Reshaping a nanobody against the TonB strand and its flanking helices

The site on the energy transducer TonB from Erythrobacter sp. EC-HK427 poses a mixed chemical problem. A strand running from T88 to Y92 offers backbone hydrogen bonds and small polar side chains, the neighbouring helices offer the greasy L10, I14 and I15, and two loops carry the acidic E28 and D95. A binder has to negotiate all three within a short distance. All the structures and binding effects described here were computed, and none was measured.

Target sequence: MASPLDTQSLATRIIGSYPSQAMRAGQEGTVGVQVTISTTGSVTRCVVTSSSGYPILDAAACDVMERHAVFAPARNRAGDPVEGLFSTSVTYALD

Starting nanobody: EVQLVESGGGLVQPGGSLRLSCAASGVTFSNYYVGWFRQAPGKGREFVATHRRSRYGDRTNYADSVKGRFTISRDNAGNSVYLQMNSLRAEDTAVYYCLFTERSGGRATLTNPYWGQGTQVTVSS

Predicted complex (target, then binder):
């Protein structure tokens, strides 16, 4: 099973991913995503599994995961790295 | 461990009303972002309504398709969230899931939400 690495760096990048247009419009919500993780631990695909109701937030969540998330790759029974999936959520909320 | 139990779903005629409830256990309520999502057959799970606390008061958001018909509320003593659904329409037919997720002090966070098992709402003419 793939697992996230360097989660403090990713957390910083996620803070920066909140689109300015969405903040000005008061838009907030939770985006559920599923990412495909390559054998080297990089994200090669991101799909929205649970929409926030705002396409700009949905896109921002997948963009930040694709650009900045790094994983330990999934491994088969022999210990070889294989393509894997990881599901998580990004929550955008103003205060 | 956090557990969420939804109730209140059922079969109702168009124009009718239902009230959904979600009781949470194993959680400290104060910083949770809470909400309702729904999933119709063959479609993705979509936002319906959310509620959170802020230092300026409580904030609610609704999907455009439910504004004016649905109301989210939450028990002041803690661990329940409700969805009052009025003027129900056939397109409201879905499995409804409650969500609780902790948010950090930042404006955007990676979260691992807790989901209920779902309660079926069927609006049949």
């Amino acid at each position: 099973m793939a697992s996230p690495l360097d989660t403090q760096s990713l957390a910083t990048r996620i803070i920066g991913s909140y689109p300015s247009q969405a903040m000005r419009a008061g838009q907030e919500g939770t985006v559920g995503v599923q990412v495909t993780i390559s054998t080297t631990g990089s994200v090669t695909r991101c799909v929205v599994t649970s929409s926030s109701g705002y396409p700009i937030l949905d896109a921002a969540a997948c963009d930040v995961m694709e650009r900045h998330a790094v994983f330990a790759p999934a491994r088969n029974r022999a210990g070889d790295p294989v393509e894997g999936l990881f599901s998580t959520s990004v929550t955008y909320a103003l205060d | 461990e956090v557990q969420l139990v939804e109730s209140g779903g059922g079969l109702v005629q168009p124009g009718g009303s239902l009230r959904l409830s979600c009781a949470a256990s194993g959680v400290t309520f104060s910083n949770y972002y809470v909400g309702w999502f729904r999933q119709a057959p063959g479609k993705g799970r979509e936002f319906v309504a959310t509620h959170r606390r802020s230092r300026y008061g409580d904030r609610t958001n609704y999907a455009d398709s439910v504004k004016g018909r649905f109301t989210i509320s939450r028990d002041n003593a803690g661990n329940s969230v409700y969805l009052q659904m009025n003027s129900l329409r056939a397109e409201d037919t879905a499995v409804y899931y409650c969500l609780f997720t902790e948010r950090s002090g930042g404006r955007a966070t990676l979260t691992n939400p807790y989901w209920g098992q779902g309660t079926q709402v069927t609006v049949s003419s």

Numbering runs sequentially along each chain, with no antibody scheme, and substitutions always refer to the nanobody. In the starting model, CDR3 residues 107 to 113 followed the TonB strand, while R52 and R59 in CDR2 formed salt bridges with TonB E28. Framework residues R45 and F47 met the target around S51. Each step was compared with the baseline, the best design up to that point.

Step 1 combined R55H, A108Y and N112H, and predicted binding was much weaker. Neither R55 in CDR2 nor N112 in CDR3 had held a lasting contact, whereas A108 had nestled against TonB I14 and Y92. A tyrosine may be too large for that space, but the variant could not be placed reliably, and the three changes cannot be separated.

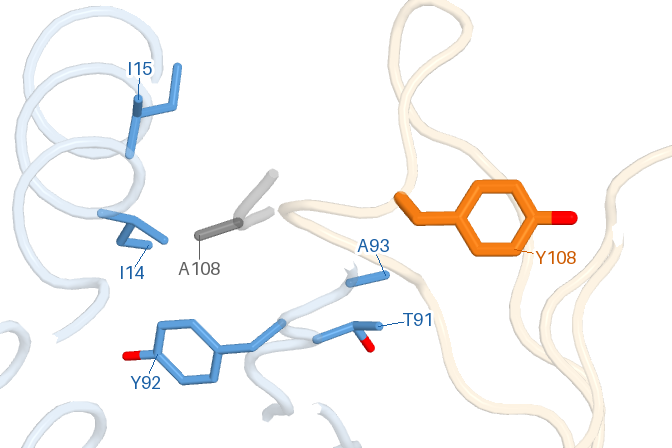
A108Y overlaid on the baseline pose near TonB I14, I15 and Y92, with the old side chain gray, the new one orange and target residues blue. In every panel, a dashed line is a polar contact in that particular model; some don't hold up in repeat predictions, and the text doesn't count them.

Step 2 tried R55K and T101I, which left predicted affinity about the same. Position 55 stayed out of steady contact. In CDR3, T101 had only grazed TonB T30 and T91, and the more hydrophobic isoleucine settled against T30. That extra packing brought no net benefit in this pair, so the baseline stayed.

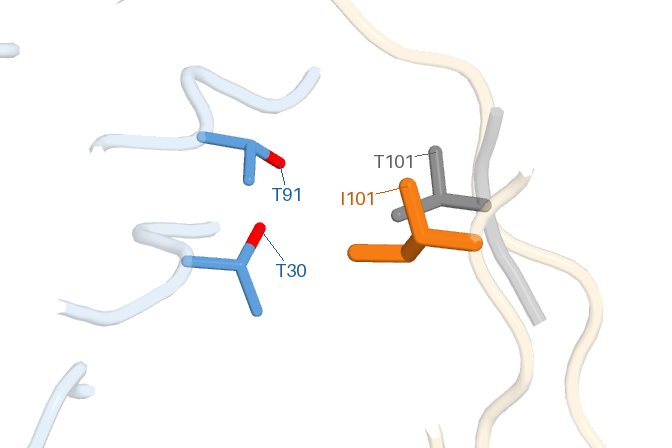
T101I beside TonB T30 and T91.

In step 3, Y33R and R107H were predicted to destabilize the complex severely. Y33 in CDR1 had rested against TonB G29 and T91 and hydrogen-bonded to the G29 backbone. R107 had lain across TonB Y18 and M23 while pairing its backbone with A93. No trustworthy pose emerged, though one possibility is that histidine lacks the reach to cover that patch.

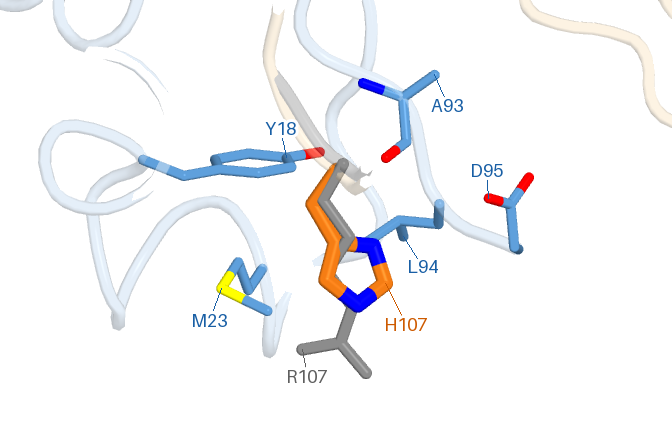
R107H near TonB Y18, M23 and A93.

Step 4 introduced L99F and N112F, and predicted affinity decreased sharply. Both sit in CDR3, where L99 had just brushed TonB T30 and N112 had no regular partner. Two rigid rings might crowd the interface or reshape the loop, but with the binding mode unresolved, the contacts do not explain the loss.

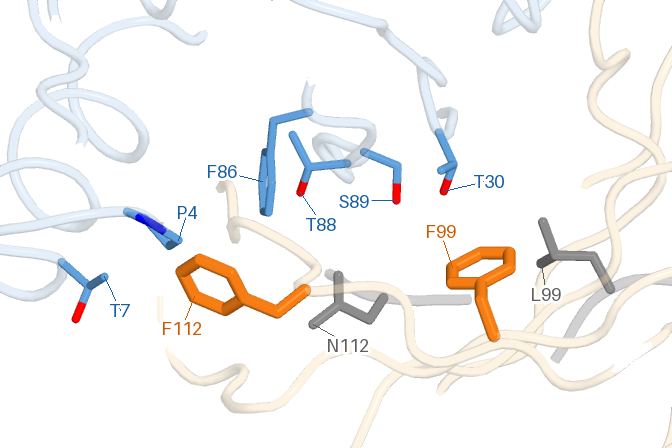
N112F and L99F with TonB T30, F86, T88 and S89.

Step 5 made the single substitution G106A, which was predicted to improve binding. The CDR3 glycine had made only marginal contact with TonB A93, while the new methyl group reached I15 on the helix. This small hydrophobic contact is a plausible cause, and alanine may also have made the loop less flexible. The variant became the baseline.

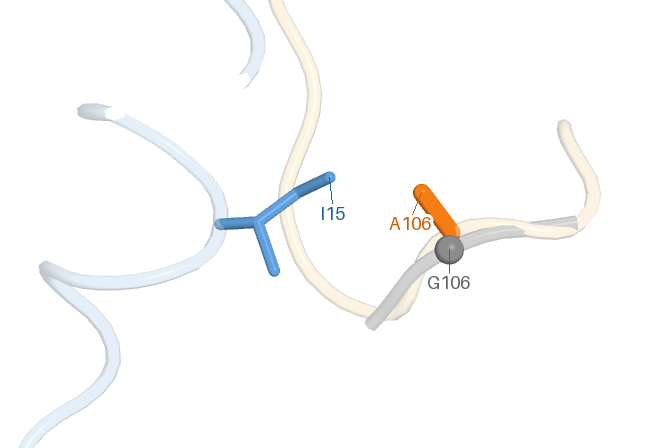
G106A next to TonB I15.

With Y33S, R52V and T109F in step 6, predicted binding became far weaker. Y33 had covered TonB G29, R52 had formed a salt bridge with E28 and a hydrogen bond to the L94 backbone, and T109 had paired its backbone with T91. The new arrangement was too uncertain to read. Valine cannot supply either polar interaction of R52, although the other substitutions may have contributed too.

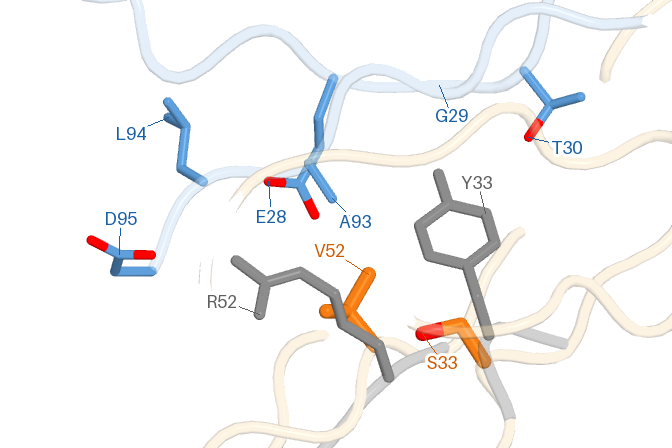
R52V and Y33S overlaid on the baseline pose near TonB E28, G29 and L94.

Step 7 paired R52M with T101Y and was predicted to impair binding greatly. Methionine lay against TonB E28 and A93, but the salt bridge and hydrogen bond of R52 were gone, with the nanobody's R59 taking over the bond to L94. Y101 skimmed TonB T30 and T91 just as threonine had. The clearest change was thus at position 52, suggesting that a long side chain without a charge serves this acidic spot poorly.

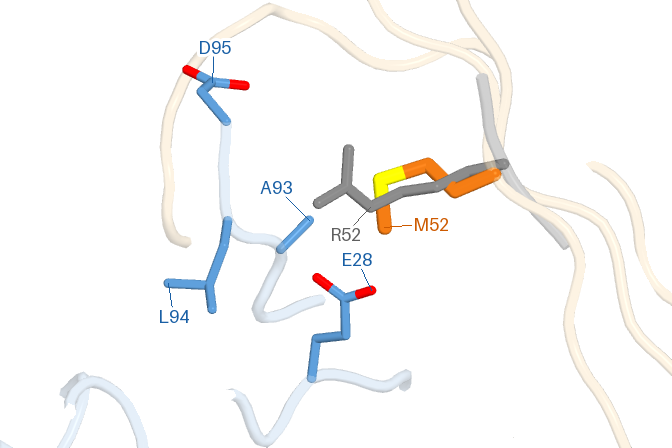
R52M among TonB E28, A93, L94 and D95.

Step 8 made T109I and T111V, and predicted affinity fell steeply. These CDR3 threonines had paired their backbones with TonB T91 and S89 respectively, and the T111 side chain had also touched and hydrogen-bonded to T91. Both replacements keep the beta branching that suits a strand but lack a hydroxyl. That may be the cause, though no dependable pose was available to check it.

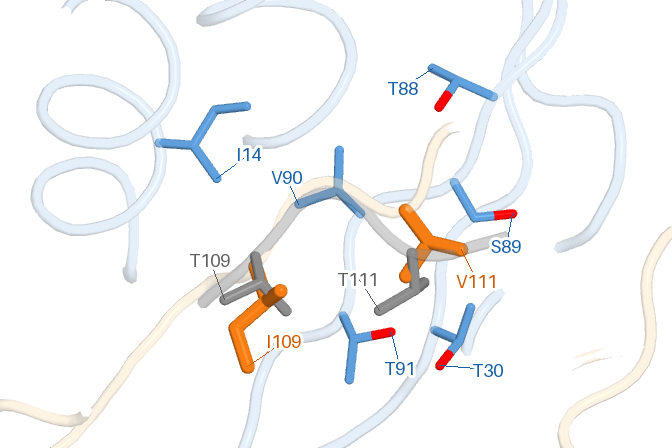
T111V and T109I along TonB S89, V90 and T91.

In step 9, L99I and R103L were predicted to stabilize the complex. R103 in CDR3 had bridged to TonB D95 in the starting model, but in the current baseline it only grazed A93 and L94. Leucine made a firmer nonpolar contact with A93. I99 came lightly against TonB T30, which L99 no longer reached, and the nanobody's R45 gained a hydrogen bond to TonB S50. Giving up an underused charge may have helped, but the credit belongs to the pair. Both joined A106 in the baseline.

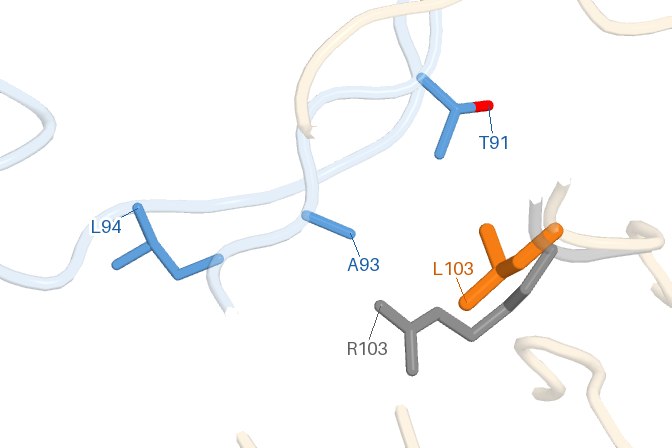
R103L near TonB T91, A93 and L94.

Step 10 tested Y33N and R107K, for which predicted binding was much weaker. The tyrosine had sat over TonB G29 and the arginine over Y18 and M23, and the variant found no convincing position on the target. Lysine keeps the charge but lacks the flat guanidinium group that can lie against a ring. That could matter here, as could the loss of the tyrosine.

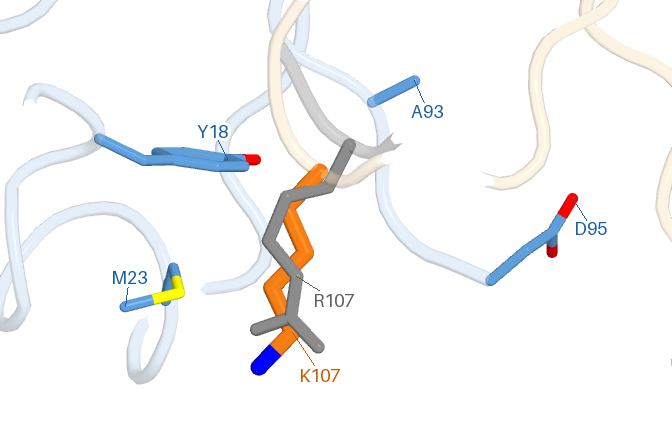
R107K near TonB Y18, M23 and A93.

Y33Q and T101W, in step 11, were predicted to destabilize the complex strongly. Glutamine replaced the ring covering TonB G29, and the largest side chain replaced a threonine that just reached T91. Crowding at position 101 is conceivable, but the modelled complex was too uncertain to show it.

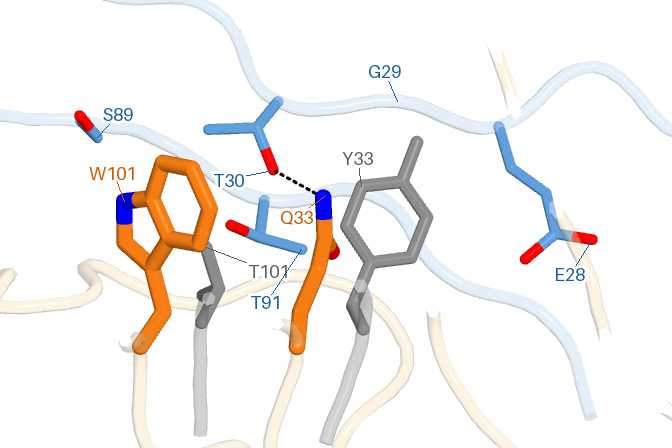
Y33Q and T101W near TonB G29, T30 and T91.

Step 12 made Y33I alone, and predicted affinity decreased. Isoleucine gave up the contact with TonB G29 and only brushed T30. Elsewhere, the nanobody's F37, N61 and T101 gained contacts with TonB S51, Y54 and T91 respectively, while its R45 lost its hold on S50 and S51. The binder seems to have shifted, at a net cost in this background.

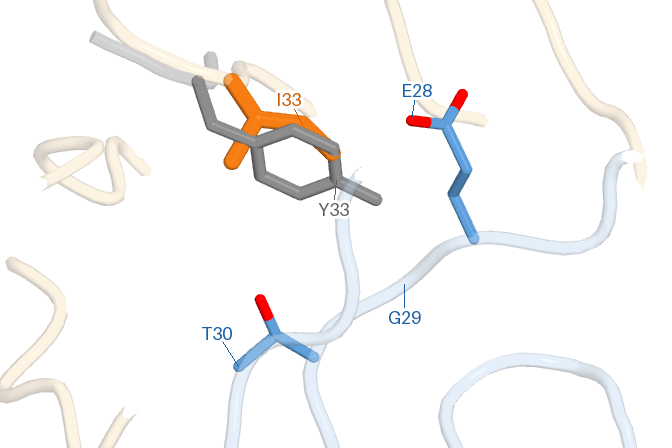
Y33I beside TonB E28, G29 and T30.

Step 13 isolated T111V, which was predicted to impair binding severely. The backbone bond to TonB S89 survived, but both the hydrogen bond and the packing with T91 disappeared. The nanobody's R45 also lost its bond to TonB S50, and new contacts from Y33 and N61 did not compensate. Valine is almost the same shape as threonine, so the hydroxyl appears to be what matters. This substitution alone could account for the result of step 8.

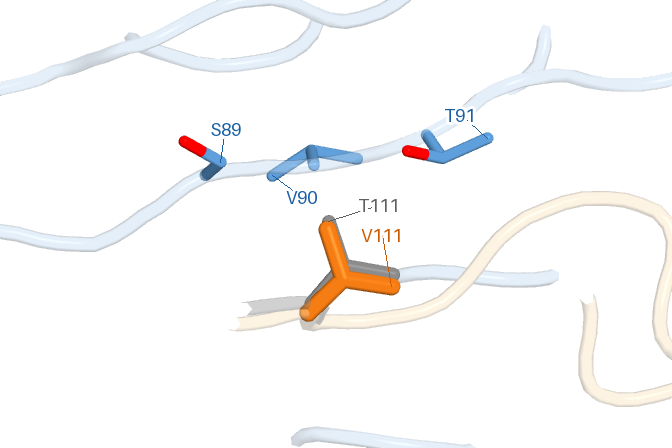
T111V facing TonB S89, V90 and T91.

The single substitution L110N in step 14 left predicted binding far weaker. The CDR3 leucine had fitted against TonB I14 and T88, between helix and strand. Asparagine lost that packing and instead hydrogen-bonded to T88 and the S89 backbone. Such bonds largely replace ones made with water, so they probably could not repay the loss of a hydrophobic contact.

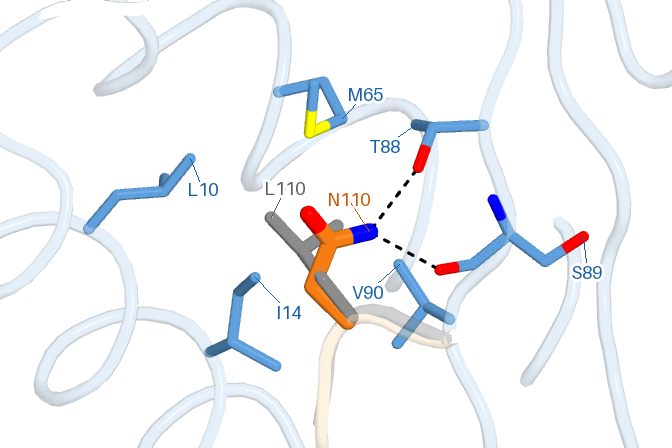
L110N among TonB L10, I14, T88 and S89.

Step 15 applied L103R and A106G, and predicted affinity dropped heavily. These reversions removed the leucine on TonB A93 and the methyl on I15, leaving only I99 different from the start. The direction fits the earlier gains, but the lost contacts do not explain why a design so close to the original had no reliable pose.

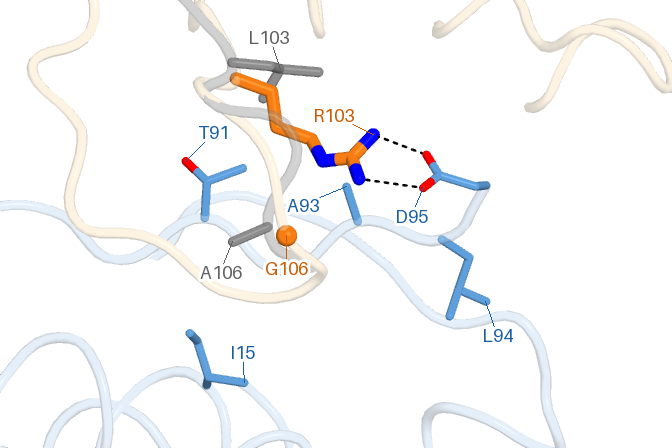
L103R and A106G near TonB I15, A93 and D95.

In step 16, Y33L with L103R was predicted to impair binding. Leucine at 33 left TonB G29 and only skimmed T30 and A93. The restored arginine kept contact with A93 and added a hydrogen bond to the L94 backbone, and the nanobody's T101 closed on TonB T91. Meanwhile, its R45 lost the bond to TonB S50 and its R52 slipped off A93. The losses apparently outweighed the gains, though neither substitution can be singled out.

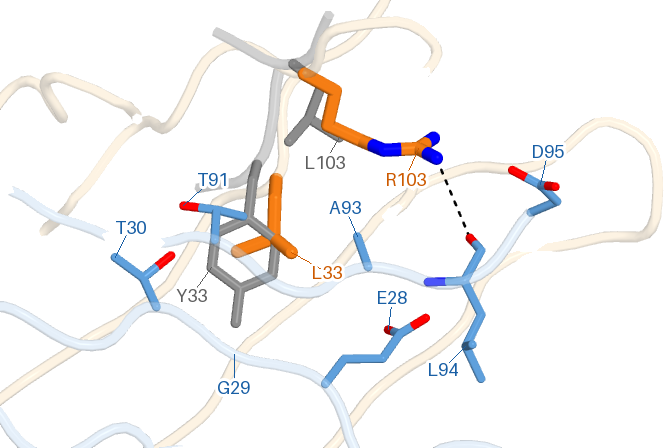
L103R and Y33L near TonB G29, T30, A93 and L94.

Step 17 combined R52Q, I99V and P113S, which were predicted to destabilize the complex greatly. Glutamine can donate hydrogen bonds but cannot form the salt bridge that R52 made with TonB E28. Valine shortened a residue that only just reached TonB T30, and serine replaced the rigid CDR3 proline resting on S89. The lost charge fits the other results at position 52, but without a credible pose that remains an inference.

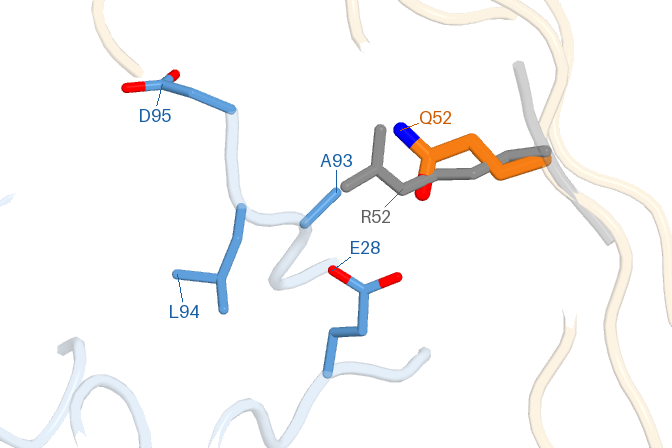
R52Q overlaid on the baseline pose near TonB E28, L94 and D95.

With A108I and T109D in step 18, predicted binding was far weaker. A108 had fitted against TonB I14 and Y92, and T109 had paired its backbone with T91. Isoleucine adds bulk, while aspartate is a poor strand former and brings a negative charge. Either might disturb the pairing, but the variant could not be placed with any certainty.

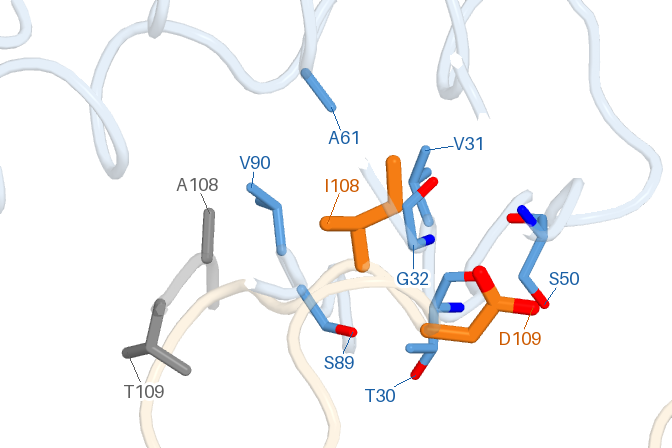
A108I and T109D overlaid on the baseline pose, with TonB T30, S89 and V90.

Step 19 made Y33I, L103N and A106Q, and predicted affinity increased. I33 left TonB G29 and lightly touched T91, N103 gave up the contact with A93, and Q106 only grazed I15 and A93. The one contact gained elsewhere was the nanobody's T101 against TonB T91. These contacts do not explain the improvement. Y33I alone had been unfavorable, so the result seems to depend on its companions, though R45 did keep its backbone bond to TonB S51 this time. All three were carried forward.

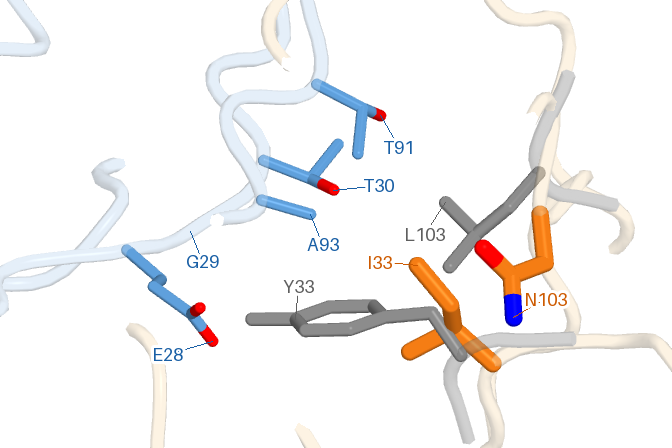
Y33I and L103N near TonB G29, T30, T91 and A93.

That variant was the best overall, differing from the start by Y33I, L99I, R103N and G106Q. Its predicted binding was much stronger than the starting design's, and its interface was modelled with confidence.

Final nanobody: EVQLVESGGGLVQPGGSLRLSCAASGVTFSNYIVGWFRQAPGKGREFVATHRRSRYGDRTNYADSVKGRFTISRDNAGNSVYLQMNSLRAEDTAVYYCIFTENSGQRATLTNPYWGQGTQVTVSS

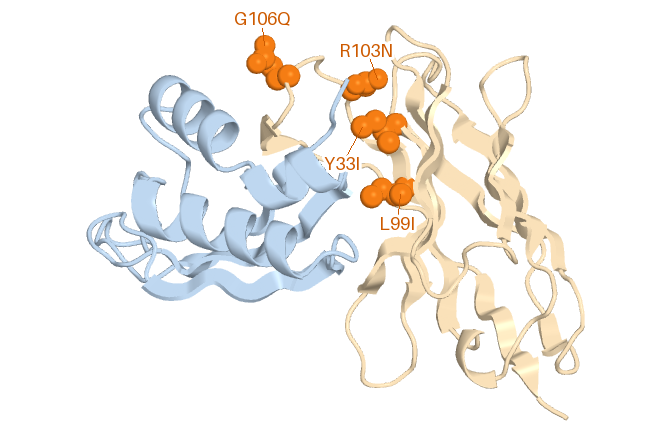
The final complex, with TonB pale blue, the nanobody pale orange and the side chains that differ from the start as orange spheres.

The predictions favor a binder that runs CDR3 along the TonB strand, with positions 107, 109 and 111 pairing their backbones with the target's A93, T91 and S89. The clearest preferences, each tested alone, are a hydrophobic leucine at 110 against TonB I14 and a threonine at 111 whose hydroxyl can reach TonB T91. Evidence from combined substitutions also favors arginine at 52 for TonB E28 and D95, arginine at 107 over Y18 and M23, a small residue at 108 and threonine at 109. The nanobody's R45, F47 and R59 held contacts in both the starting and final models but were never varied.

The gains came around this core, at positions 33, 99, 103 and 106, where the preferred side chain seems to depend on its neighbours. The predictions argue against neutralizing position 52, making 110 polar or removing the hydroxyl at 111. More tentatively, they disfavor added bulk at 108 and large aromatic residues at 99 or 101.